# Antibody mutations against a Lelliottia GFA family protein

The target is a GFA family protein from Lelliottia, possibly a single domain of it.

Target sequence: MDLKLSGGCLCGFIRFTAINPVSTHSCSCDICQKHSGCQTAVWLEFHSADVEWTGEGGTPSLYRSSKTSSRAFCVRCGSSLGAIDDAPVTALLSGVFDHNEAVIFSPHAHSFEDMKPDWWRKIMPDTAG

Starting antibody Fv, with VH and VL each numbered sequentially: VH: EVQLVQSGAEVKKPGESLNISCKASGYIFTRFSIAWVRQLPGKGLEWMGIINIFKSETRYSPSFQGQVTISADKSISTAYLQWRSLKASDSAVYYCARGYSFLPLFDLWGRGTLVTVSS VL: QSVLTQPPSVSGAPGQRVTISCAGSSSNIGARYEVYWYQQLPGTAPKLLIYGNNQRPSGVPDRFSGSKSGTSASLAITGLQAEDEADYYCQSNDSSNLYGGVFGTGTKVTVL

In silico complex, binder last:
């Protein structure tokens, strides 16, 4: 069976459905911080063919952030949505999903943990320390 | 037809190595994970470990860490469970199951491989 | 080591309702993790019966239902039939293991 998820930007102009996420991770690198405006971002990754853009705005606006990756956002409201990699992976921010409380949204890996602020751990207690 | 086909029953002696296989068909192998589950005679189900095929990432239960190796060959849609040195206590049925990333959601199961280890 | 505790057996006559409890803790069911249920008929592989606490995969009859409250979960079988005689396992994530989860101890359902 397919695990189907949905979400979109703040204003509803960009919407998506996505099936069968292949991983969930968090990242605190400088690029993820600048993209999301948060000191830690949580990403759900999908094969790009498993993501369908369903809103009136079609596909999101893109900023080419590297040779292989683009940052996706809504041109109308500015919401950061995801990162689209040429290889072909689409990572979507956990906060743009309509229902994001399920265990699939819990990160199983974290990148650039050393850039994560100390206060983050106090607010979000670490289950492993 | 969507299925997982496991290799046949094995009769082995303590200390011997073993590699059992789980071949997927009818779905995109690289979109899912493969978990291995042990069932000792007359006992319940025990999760052993999982390989996320897309990420090529393997996780083990603490009870099985260092006891077995889980791997996959994407080119033939096959996952493996391997022992370097079997023990009599390894006699069990071993199931493979299709999983979703890190969820304990196993919606497709192989029929099991009976492994008998006796002196 | 976290364990989900189930009664070893339950029984009922055809047409009756039986329930199977799954007692967890604050580190698994009580931590808002989802509960999954599997049916294992004699001599066969397990089959997914319930996912996401209360969702049925296609092909599972609506006489099977799941629920979750606090640190515990329950599977109910209404209209009990002879083919329901099987072992049943609950499963959830645990804070120490997000992959694969923790299986319950198993419950044998006997149809009288």
């Amino acid at each position: 069976m397919d695990l189907k998820l949905s979400g979109g930007c703040l204003c509803g102009f960009i919407r998506f459905t996505a099936i069968n996420p292949v991983s969930t991770h968090s990242c605190s690198c400088d690029i993820c911080q600048k993209h999301s405006g948060c000191q830690t971002a949580v990403w759900l990754e999908f094969h790009s063919a498993d993501v369908e853009w369903t809103g009136e705005g079609g596909t999101p606006s893109l900023y080419r952030s590297s040779k292989t990756s683009s940052r996706a956002f809504c041109v109308r409201c500015g919401s950061s949505l995801g990162a689209i990699d040429d290889a072909p992976v689409t990572a979507l921010l956990s906060g743009v999903f309509d229902h994001n409380e399920a265990v699939i949204f819990s990160p199983h890996a974290h990148s650039f943990e050393d850039m994560k602020p100390d206060w983050w751990r106090k607010i979000m207690p670490d289950t492993a320390g | 037809e969507v299925q997982l086909v496991q290799s046949g029953a094995e009769v082995k002696k303590p200390g011997e190595s073993l590699n059992i296989s789980c071949k997927a068909s009818g779905y995109i192998f690289t979109r899912f994970s493969i978990a291995w589950v042990r069932q000792l005679p007359g006992k319940g189900l025990e999760w052993m470990g999982i390989i996320n095929i897309f990420k090529s990432e393997t996780r083990y239960s603490p009870s099985f860490q260092g006891q077995v190796t889980i791997s996959a060959d994407k080119s033939i849609s096959t996952a493996y469970l391997q022992w370097r040195s079997l023990k009599a206590s390894d006699s069990a049925v071993y199931y493979c199951a299709r999983g979703y990333s890190f969820l304990p959601l196993f919606d497709l199961w192989g029929r099991g491989t009976l492994v008998t280890v006796s002196s | 080591q976290s364990v989900l505790t189930q009664p070893p057996s339950v029984s009922g006559a055809p047409g009756q309702r039986v329930t199977i409890s799954c007692a967890g803790s604050s580190s698994n069911i009580g931590a808002r993790y989802e509960v999954y249920w599997y049916q294992q008929l004699p001599g066969t592989a397990p089959k997914l019966l319930i996912y996401g606490n209360n969702q049925r995969p296609s092909g599972v009859p609506d006489r099977f239902s799941g629920s979750k409250s606090g640190t515990s979960a329950s599977l109910a079988i209404t209209g009990l039939q002879a083919e329901d005689e099987a072992d049943y396992y609950c499963q959830s994530n645990d804070s120490s293991n997000l992959y694969g989860g923790v299986f319950g101890t198993g419950t044998k359902v006997t149809v009288l």

All structures and binding effects here are computed, and none has been tested experimentally.

## VH Phe102Leu

Q: How does VH Phe102Leu compare with the starting design, our first reference?

A: Predicted affinity decreases sharply. In the reference, this CDR-H3 phenylalanine rests against target His108. Leucine stays hydrophobic but lacks the flat ring, which may matter here. The variant yields no reliable binding pose, so its contacts cannot confirm this.

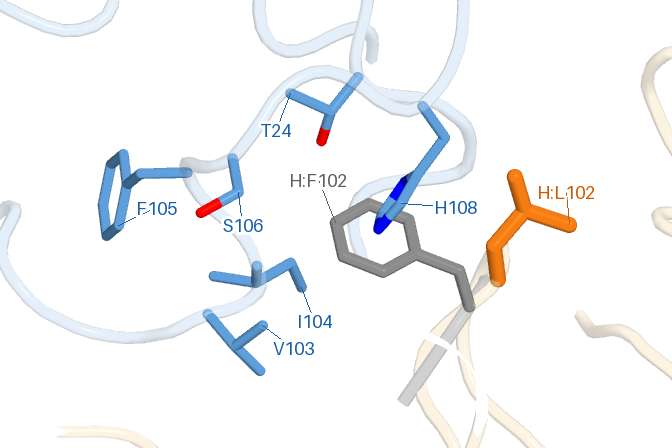
VH Phe102Leu near target Val103, Ile104 and His108, with the old side chain gray, the new one orange and target residues blue. Throughout, dashed lines are the polar contacts of just the one model drawn; the discussion ignores those that don't recur across predictions.

## VH Phe54Tyr and Leu103Ile

Q: What happens with VH Phe54Tyr and Leu103Ile together?

A: There is a large decrease in predicted affinity. Phe54 in CDR-H2 normally lies against target Val22, His47 and Val89, while Leu103 in CDR-H3 meets target Val103 and Ile104. An added hydroxyl or shifted branch could disturb these largely nonpolar patches, but the modeled complex is too uncertain to blame either mutation.

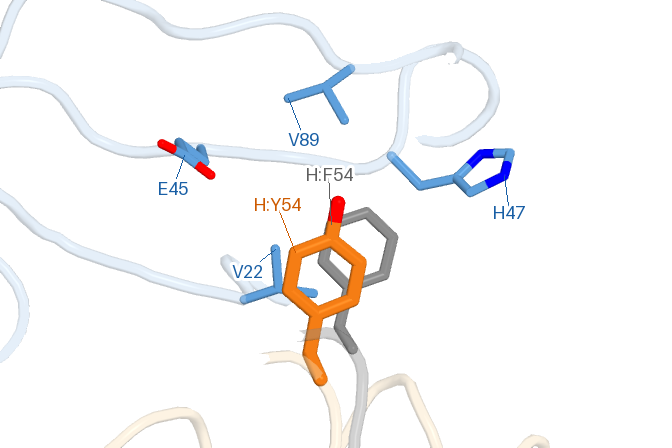
VH Phe54Tyr with target Val22, Glu45, His47 and Val89.

## VH Arg31Ser and Asn52Leu

Q: What do VH Arg31Ser and Asn52Leu do?

A: Predicted affinity is essentially unchanged, and the reference stays. In CDR-H1, serine keeps arginine's hydrogen bond to target His47 but loses its packing and its salt bridge to target Asp50. In CDR-H2, leucine trades a hydrogen bond to the target Val22 backbone for contact with target His108. VH Lys55 and Ser101 also lose contacts, but VH Glu57 gains hydrogen bonds to target Ser23 and His108, which may compensate.

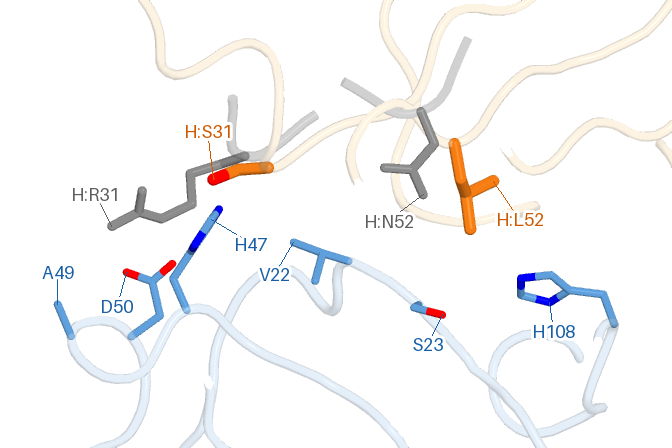
VH Arg31Ser and Asn52Leu with target Val22, Ser23, His47, Asp50 and His108.

## VH Arg31Tyr

Q: How does VH Arg31Tyr fare alone?

A: Predicted affinity decreases greatly, and no dependable pose emerges. Tyrosine cannot reproduce the salt bridge to target Asp50, but the serine variant lacked that too. A bulky, rigid ring may simply fit poorly beside target His47.

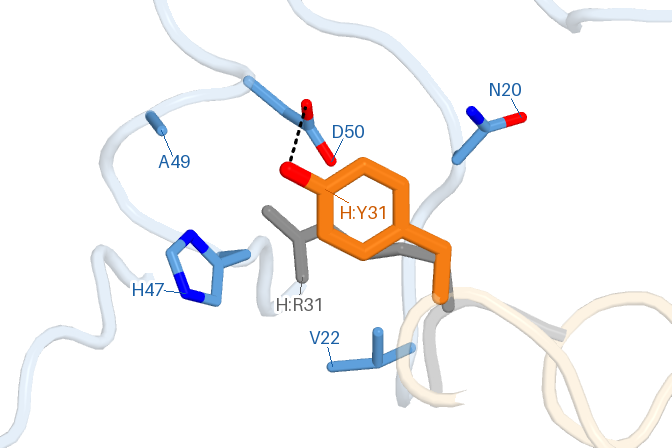
VH Arg31Tyr with target Asn20, His47 and Asp50.

## VH Leu103Phe and VL Leu98Tyr

Q: What follows from pairing VH Leu103Phe with VL Leu98Tyr?

A: The pair decreases predicted affinity. Phe103 retains target Val103 and Ile104 and also reaches target Leu3. In CDR-L3, where leucine only grazed target Pro107, tyrosine hydrogen-bonds to that residue's backbone and leans on target His108. VH Ser101 loses its packing against target Val22, but with so much gained, the contacts do not readily explain the decrease.

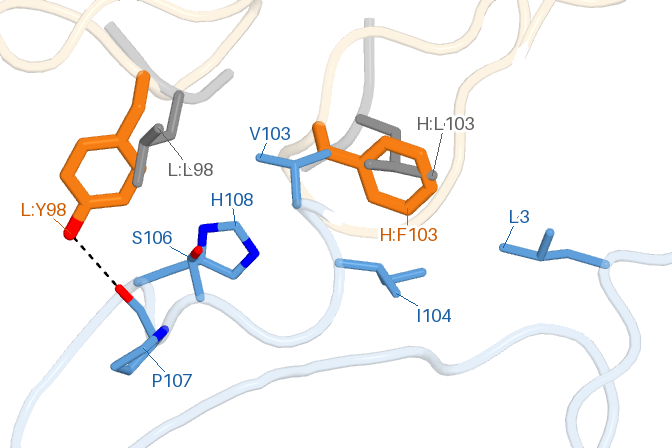
VH Leu103Phe and VL Leu98Tyr with target Leu3, Val103, Ile104, Pro107 and His108.

## VH Lys55Tyr

Q: What is the effect of VH Lys55Tyr?

A: Predicted affinity increases, making this variant the reference. The CDR-H2 lysine contacted target Ser23 and formed a salt bridge with target Glu45. Tyrosine keeps Ser23, hydrogen-bonds to Glu45 and also covers target Val22, although VH Ser101 loses its hold there. A ring with a polar tip plausibly suits these strands, where nonpolar surface adjoins an acid.

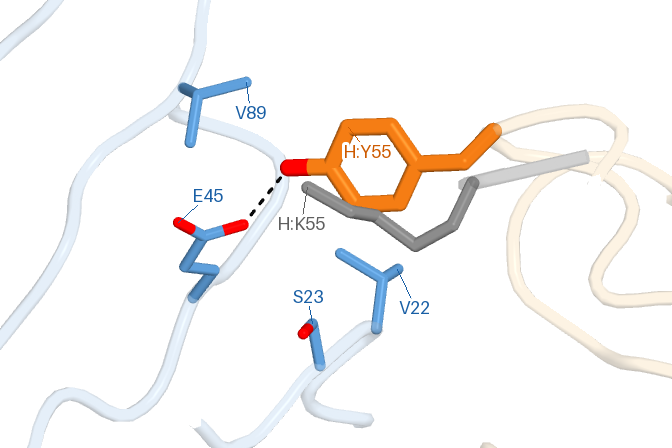
VH Lys55Tyr with target Val22, Ser23, Glu45 and Val89.

## VH Tyr55Arg, Phe102Ile and Leu103Tyr

Q: How do VH Tyr55Arg, Phe102Ile and Leu103Tyr perform together?

A: A steep decrease in predicted affinity follows. The mutations replace the rings beside target Val22 and His108 and put a larger, more polar group where leucine met target Val103 and Ile104. The variant cannot be placed reliably on the target, and the individual effects are unknown.

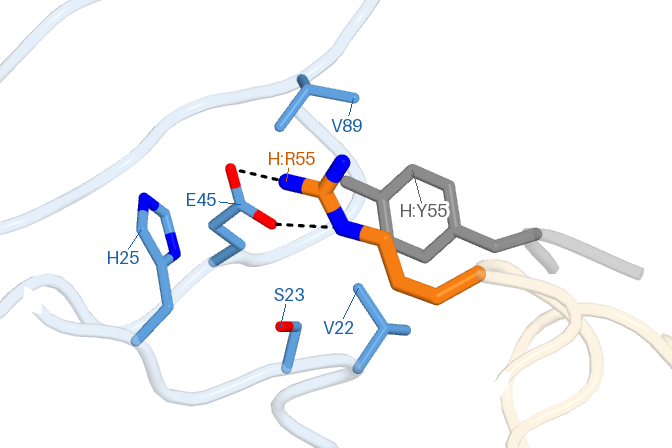
VH Tyr55Arg with target Val22, Ser23, Glu45 and Val89.

## VH Phe102Val and VL Tyr33Thr

Q: What comes of VH Phe102Val with VL Tyr33Thr?

A: Predicted affinity increases, and both mutations enter the reference. Where phenylalanine lay against target His108, valine nestles among target Pro21, Ser23 and Ile104. In CDR-L1, threonine only brushes target Val103, which tyrosine had covered. VH Ser101 replaces VH Tyr55 against target Val22, and VH Leu105 leaves target Met1.

The smaller side chains may let the antibody settle differently. Leucine alone at VH 102 was unfavorable, so removing that ring is not sufficient, and neither mutation can be credited separately.

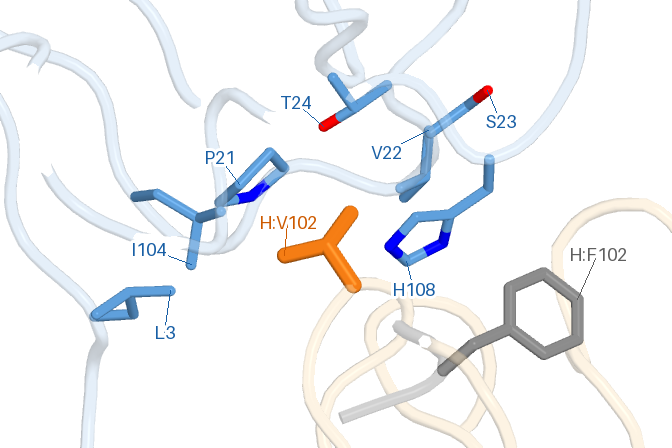
VH Phe102Val with target Pro21, Ser23, Ile104 and His108, the old binder overlaid on the new pose.

## VH Arg31His, VH Tyr100Met and VL Leu98Asn

Q: Where do VH Arg31His, VH Tyr100Met and VL Leu98Asn lead?

A: Predicted affinity decreases. His31 hydrogen-bonds to target His47 and Asp50 but lacks the salt bridge. In CDR-H3, Met100 still touches target Met1, yet loses tyrosine's hydrogen bond to its backbone and the contact with target Leu3. Asn98 gives up leucine's packing on target Ser106 and His108. VH Leu105 returns to target Met1, apparently too little to offset these losses.

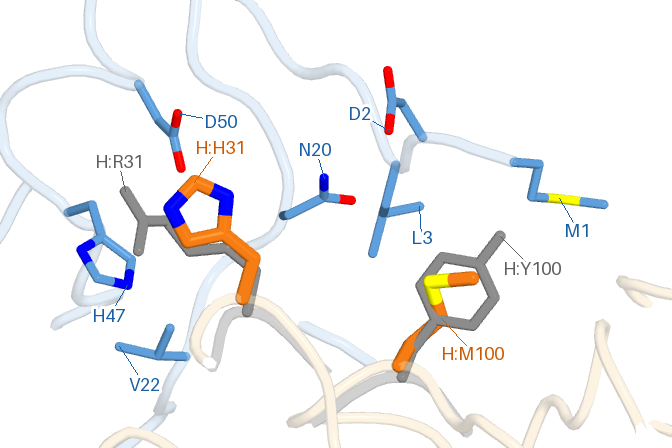
VH Arg31His and Tyr100Met with target Met1, Leu3, His47 and Asp50.

## VH Phe32Thr, Tyr55Lys and Leu103Ile

Q: What results from VH Phe32Thr, Tyr55Lys and Leu103Ile?

A: Predicted affinity decreases by a wide margin. In CDR-H1, threonine loses phenylalanine's contact with target Asn20. Lys55 restores the salt bridge to target Glu45 and contact with target Ser23, but undoes an earlier favorable mutation. Ile103 keeps target Ile104 and adds target Leu3. Both variants containing this isoleucine fare poorly, though neither isolates it.

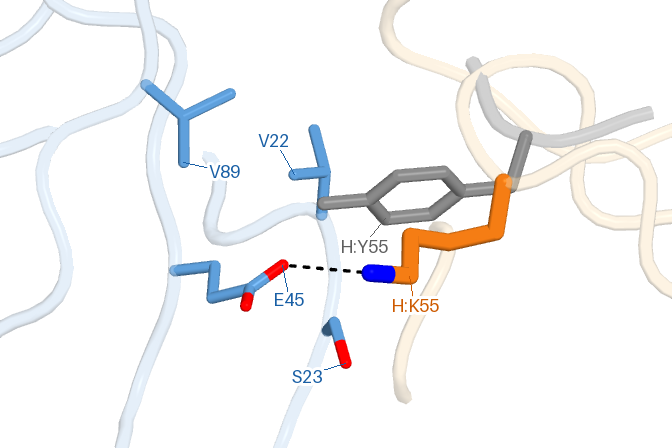
VH Tyr55Lys with target Val22, Ser23, Glu45 and Val89.

## VL Ser95Met

Q: Does VL Ser95Met make a difference?

A: Predicted affinity holds steady, so the reference is retained. This CDR-L3 serine has no lasting target contact, and methionine merely skims target Thr127. VH Leu105 gains target Met1 and VL Asn93 gains target Val103, without evident benefit. Position 95 seems peripheral.

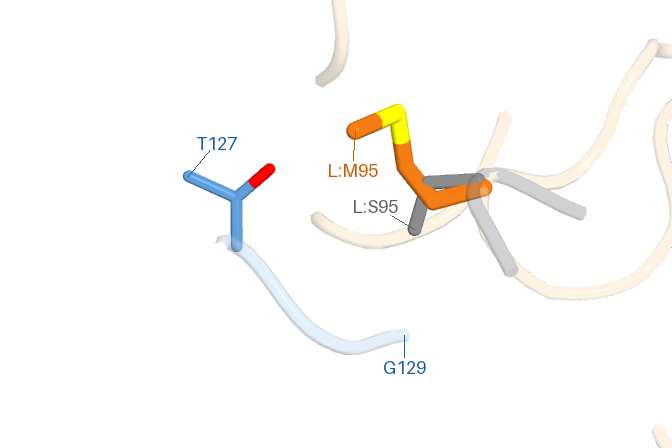
VL Ser95Met with target Thr127 and Gly129.

## VH Phe32His and VL Arg32Ile

Q: How do VH Phe32His and VL Arg32Ile compare with the reference?

A: Predicted affinity stays about level, and neither is kept. Histidine trades packing on target Asn20 for glancing contact with it and target Met1. In CDR-L1, isoleucine loses arginine's packing and backbone hydrogen bond at target Glu101, only grazing target Val103 and Ser106. Renewed contacts of VH Tyr55 with target Val22 and VH Leu105 with target Met1 may balance this.

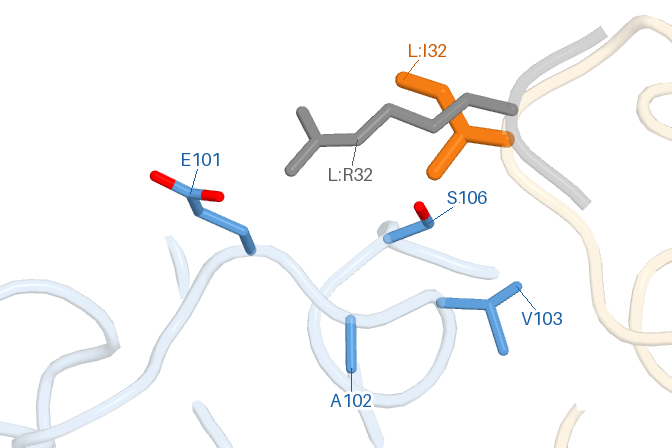
VL Arg32Ile with target Glu101, Val103 and Ser106.

## VL Arg32Leu

Q: What does VL Arg32Leu do by itself?

A: No clear change in predicted affinity appears, and arginine stays. Leucine also abandons target Glu101 and makes only faint contact with target Val103. Since nothing is gained elsewhere, the Glu101 interaction probably contributes little.

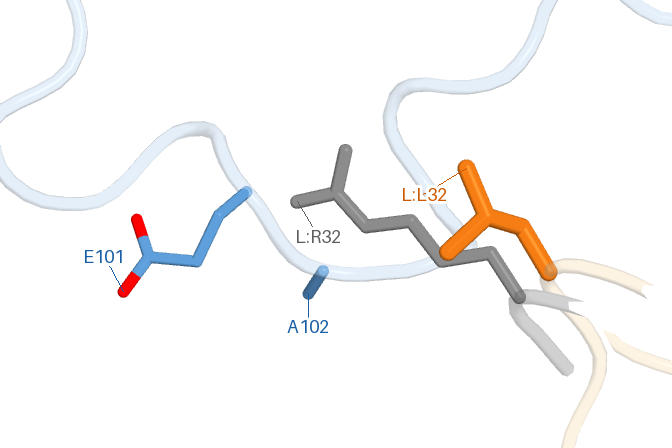
VL Arg32Leu with target Glu101 and Ala102.

## VL Tyr51Leu

Q: What about the framework mutation VL Tyr51Leu?

A: Predicted affinity remains much the same, and the reference stands. Tyrosine sits against target Met1, which leucine scarcely reaches. Close packing from this position appears dispensable.

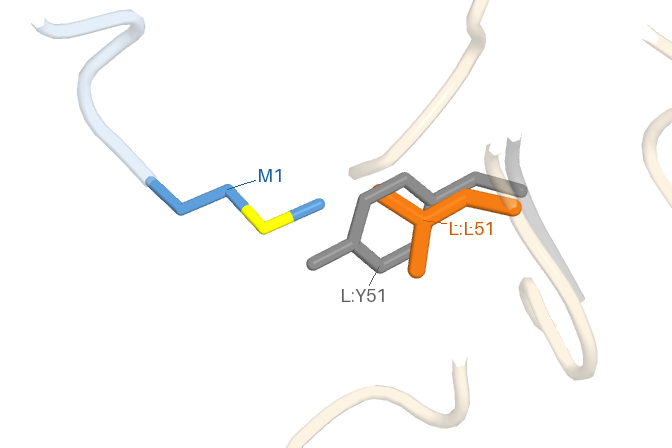
VL Tyr51Leu with target Met1.

## VH Phe32Arg, VL Asn93His and VL Tyr99Trp

Q: How do VH Phe32Arg, VL Asn93His and VL Tyr99Trp fare together?

A: Predicted affinity increases, and the variant becomes the reference. Arg32 exchanges contact with target Asn20 for a hydrogen bond to the target Met1 backbone. In CDR-L3, His93 presses against target Val103, which asparagine hardly reached, and Trp99 stays against target His108 without tyrosine's hydrogen bond.

VH Arg31 picks up target Asn20, VH Tyr55 regains target Val22 and VH Leu103 regains target Val103, while VH Tyr100 loses its packing on target Met1. Fuller coverage of the valines may help, but no mutation is isolated.

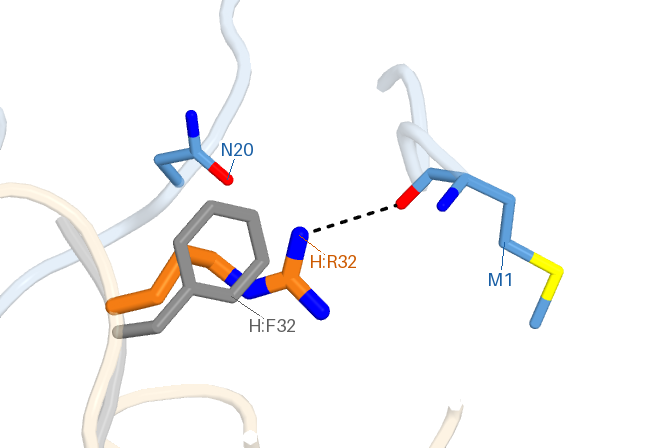
VH Phe32Arg with target Met1 and Asn20.

## What this target wants from a binder

The best design carries VH Phe32Arg, Lys55Tyr and Phe102Val with VL Tyr33Thr, Asn93His and Tyr99Trp. Its predicted affinity is far above that of the start, and its interface is modeled with confidence.

Final sequence: VH: EVQLVQSGAEVKKPGESLNISCKASGYIFTRRSIAWVRQLPGKGLEWMGIINIFYSETRYSPSFQGQVTISADKSISTAYLQWRSLKASDSAVYYCARGYSVLPLFDLWGRGTLVTVSS VL: QSVLTQPPSVSGAPGQRVTISCAGSSSNIGARTEVYWYQQLPGTAPKLLIYGNNQRPSGVPDRFSGSKSGTSASLAITGLQAEDEADYYCQSHDSSNLWGGVFGTGTKVTVL

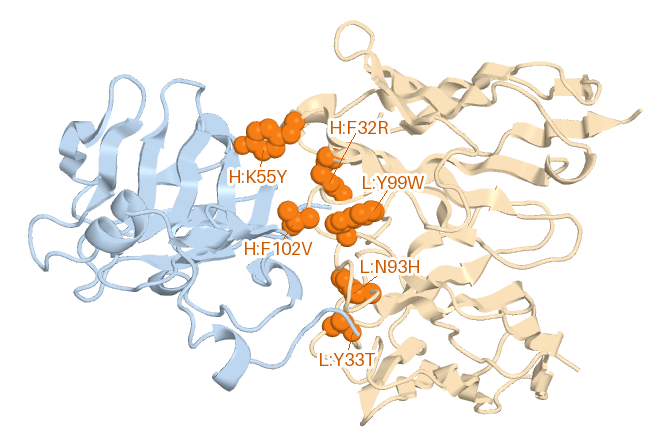
The final complex, with the target pale blue, the binder pale orange and side chains that differ from the start as orange spheres.

On the target's strands, the predictions favor aromatic cover: VH Phe54 over Val22, His47 and Val89, and VH Tyr55 over Val22 with a hydrogen bond to Glu45. Tyrosine's advantage over lysine is the only gain traced to a single mutation. Nearby, VH Asn52 bonds to the target Val22 backbone, and VH Arg31 engages target His47 and Asp50.

Around target Val103 and Ile104, they favor modest aliphatic side chains, VH Val102 and Leu103, with the valine introduced alongside VL Thr33. VL His93 and Leu98 add cover on target Val103, and VL Trp99 supplies a ring against target His108. At target Met1, the favored design offers backbone hydrogen bonds from VH Arg32, Tyr100 and Asp107.

The predictions argue against VH Arg31Tyr and Phe102Leu, each unfavorable alone in the starting design. Replacing VH Phe54, Tyr100 or Leu103, or VL Leu98, also looks risky, though that evidence comes only from combinations. VL positions 32, 51 and 95 tolerate the substitutions tried without gaining from them, and added contacts alone do not ensure higher predicted affinity.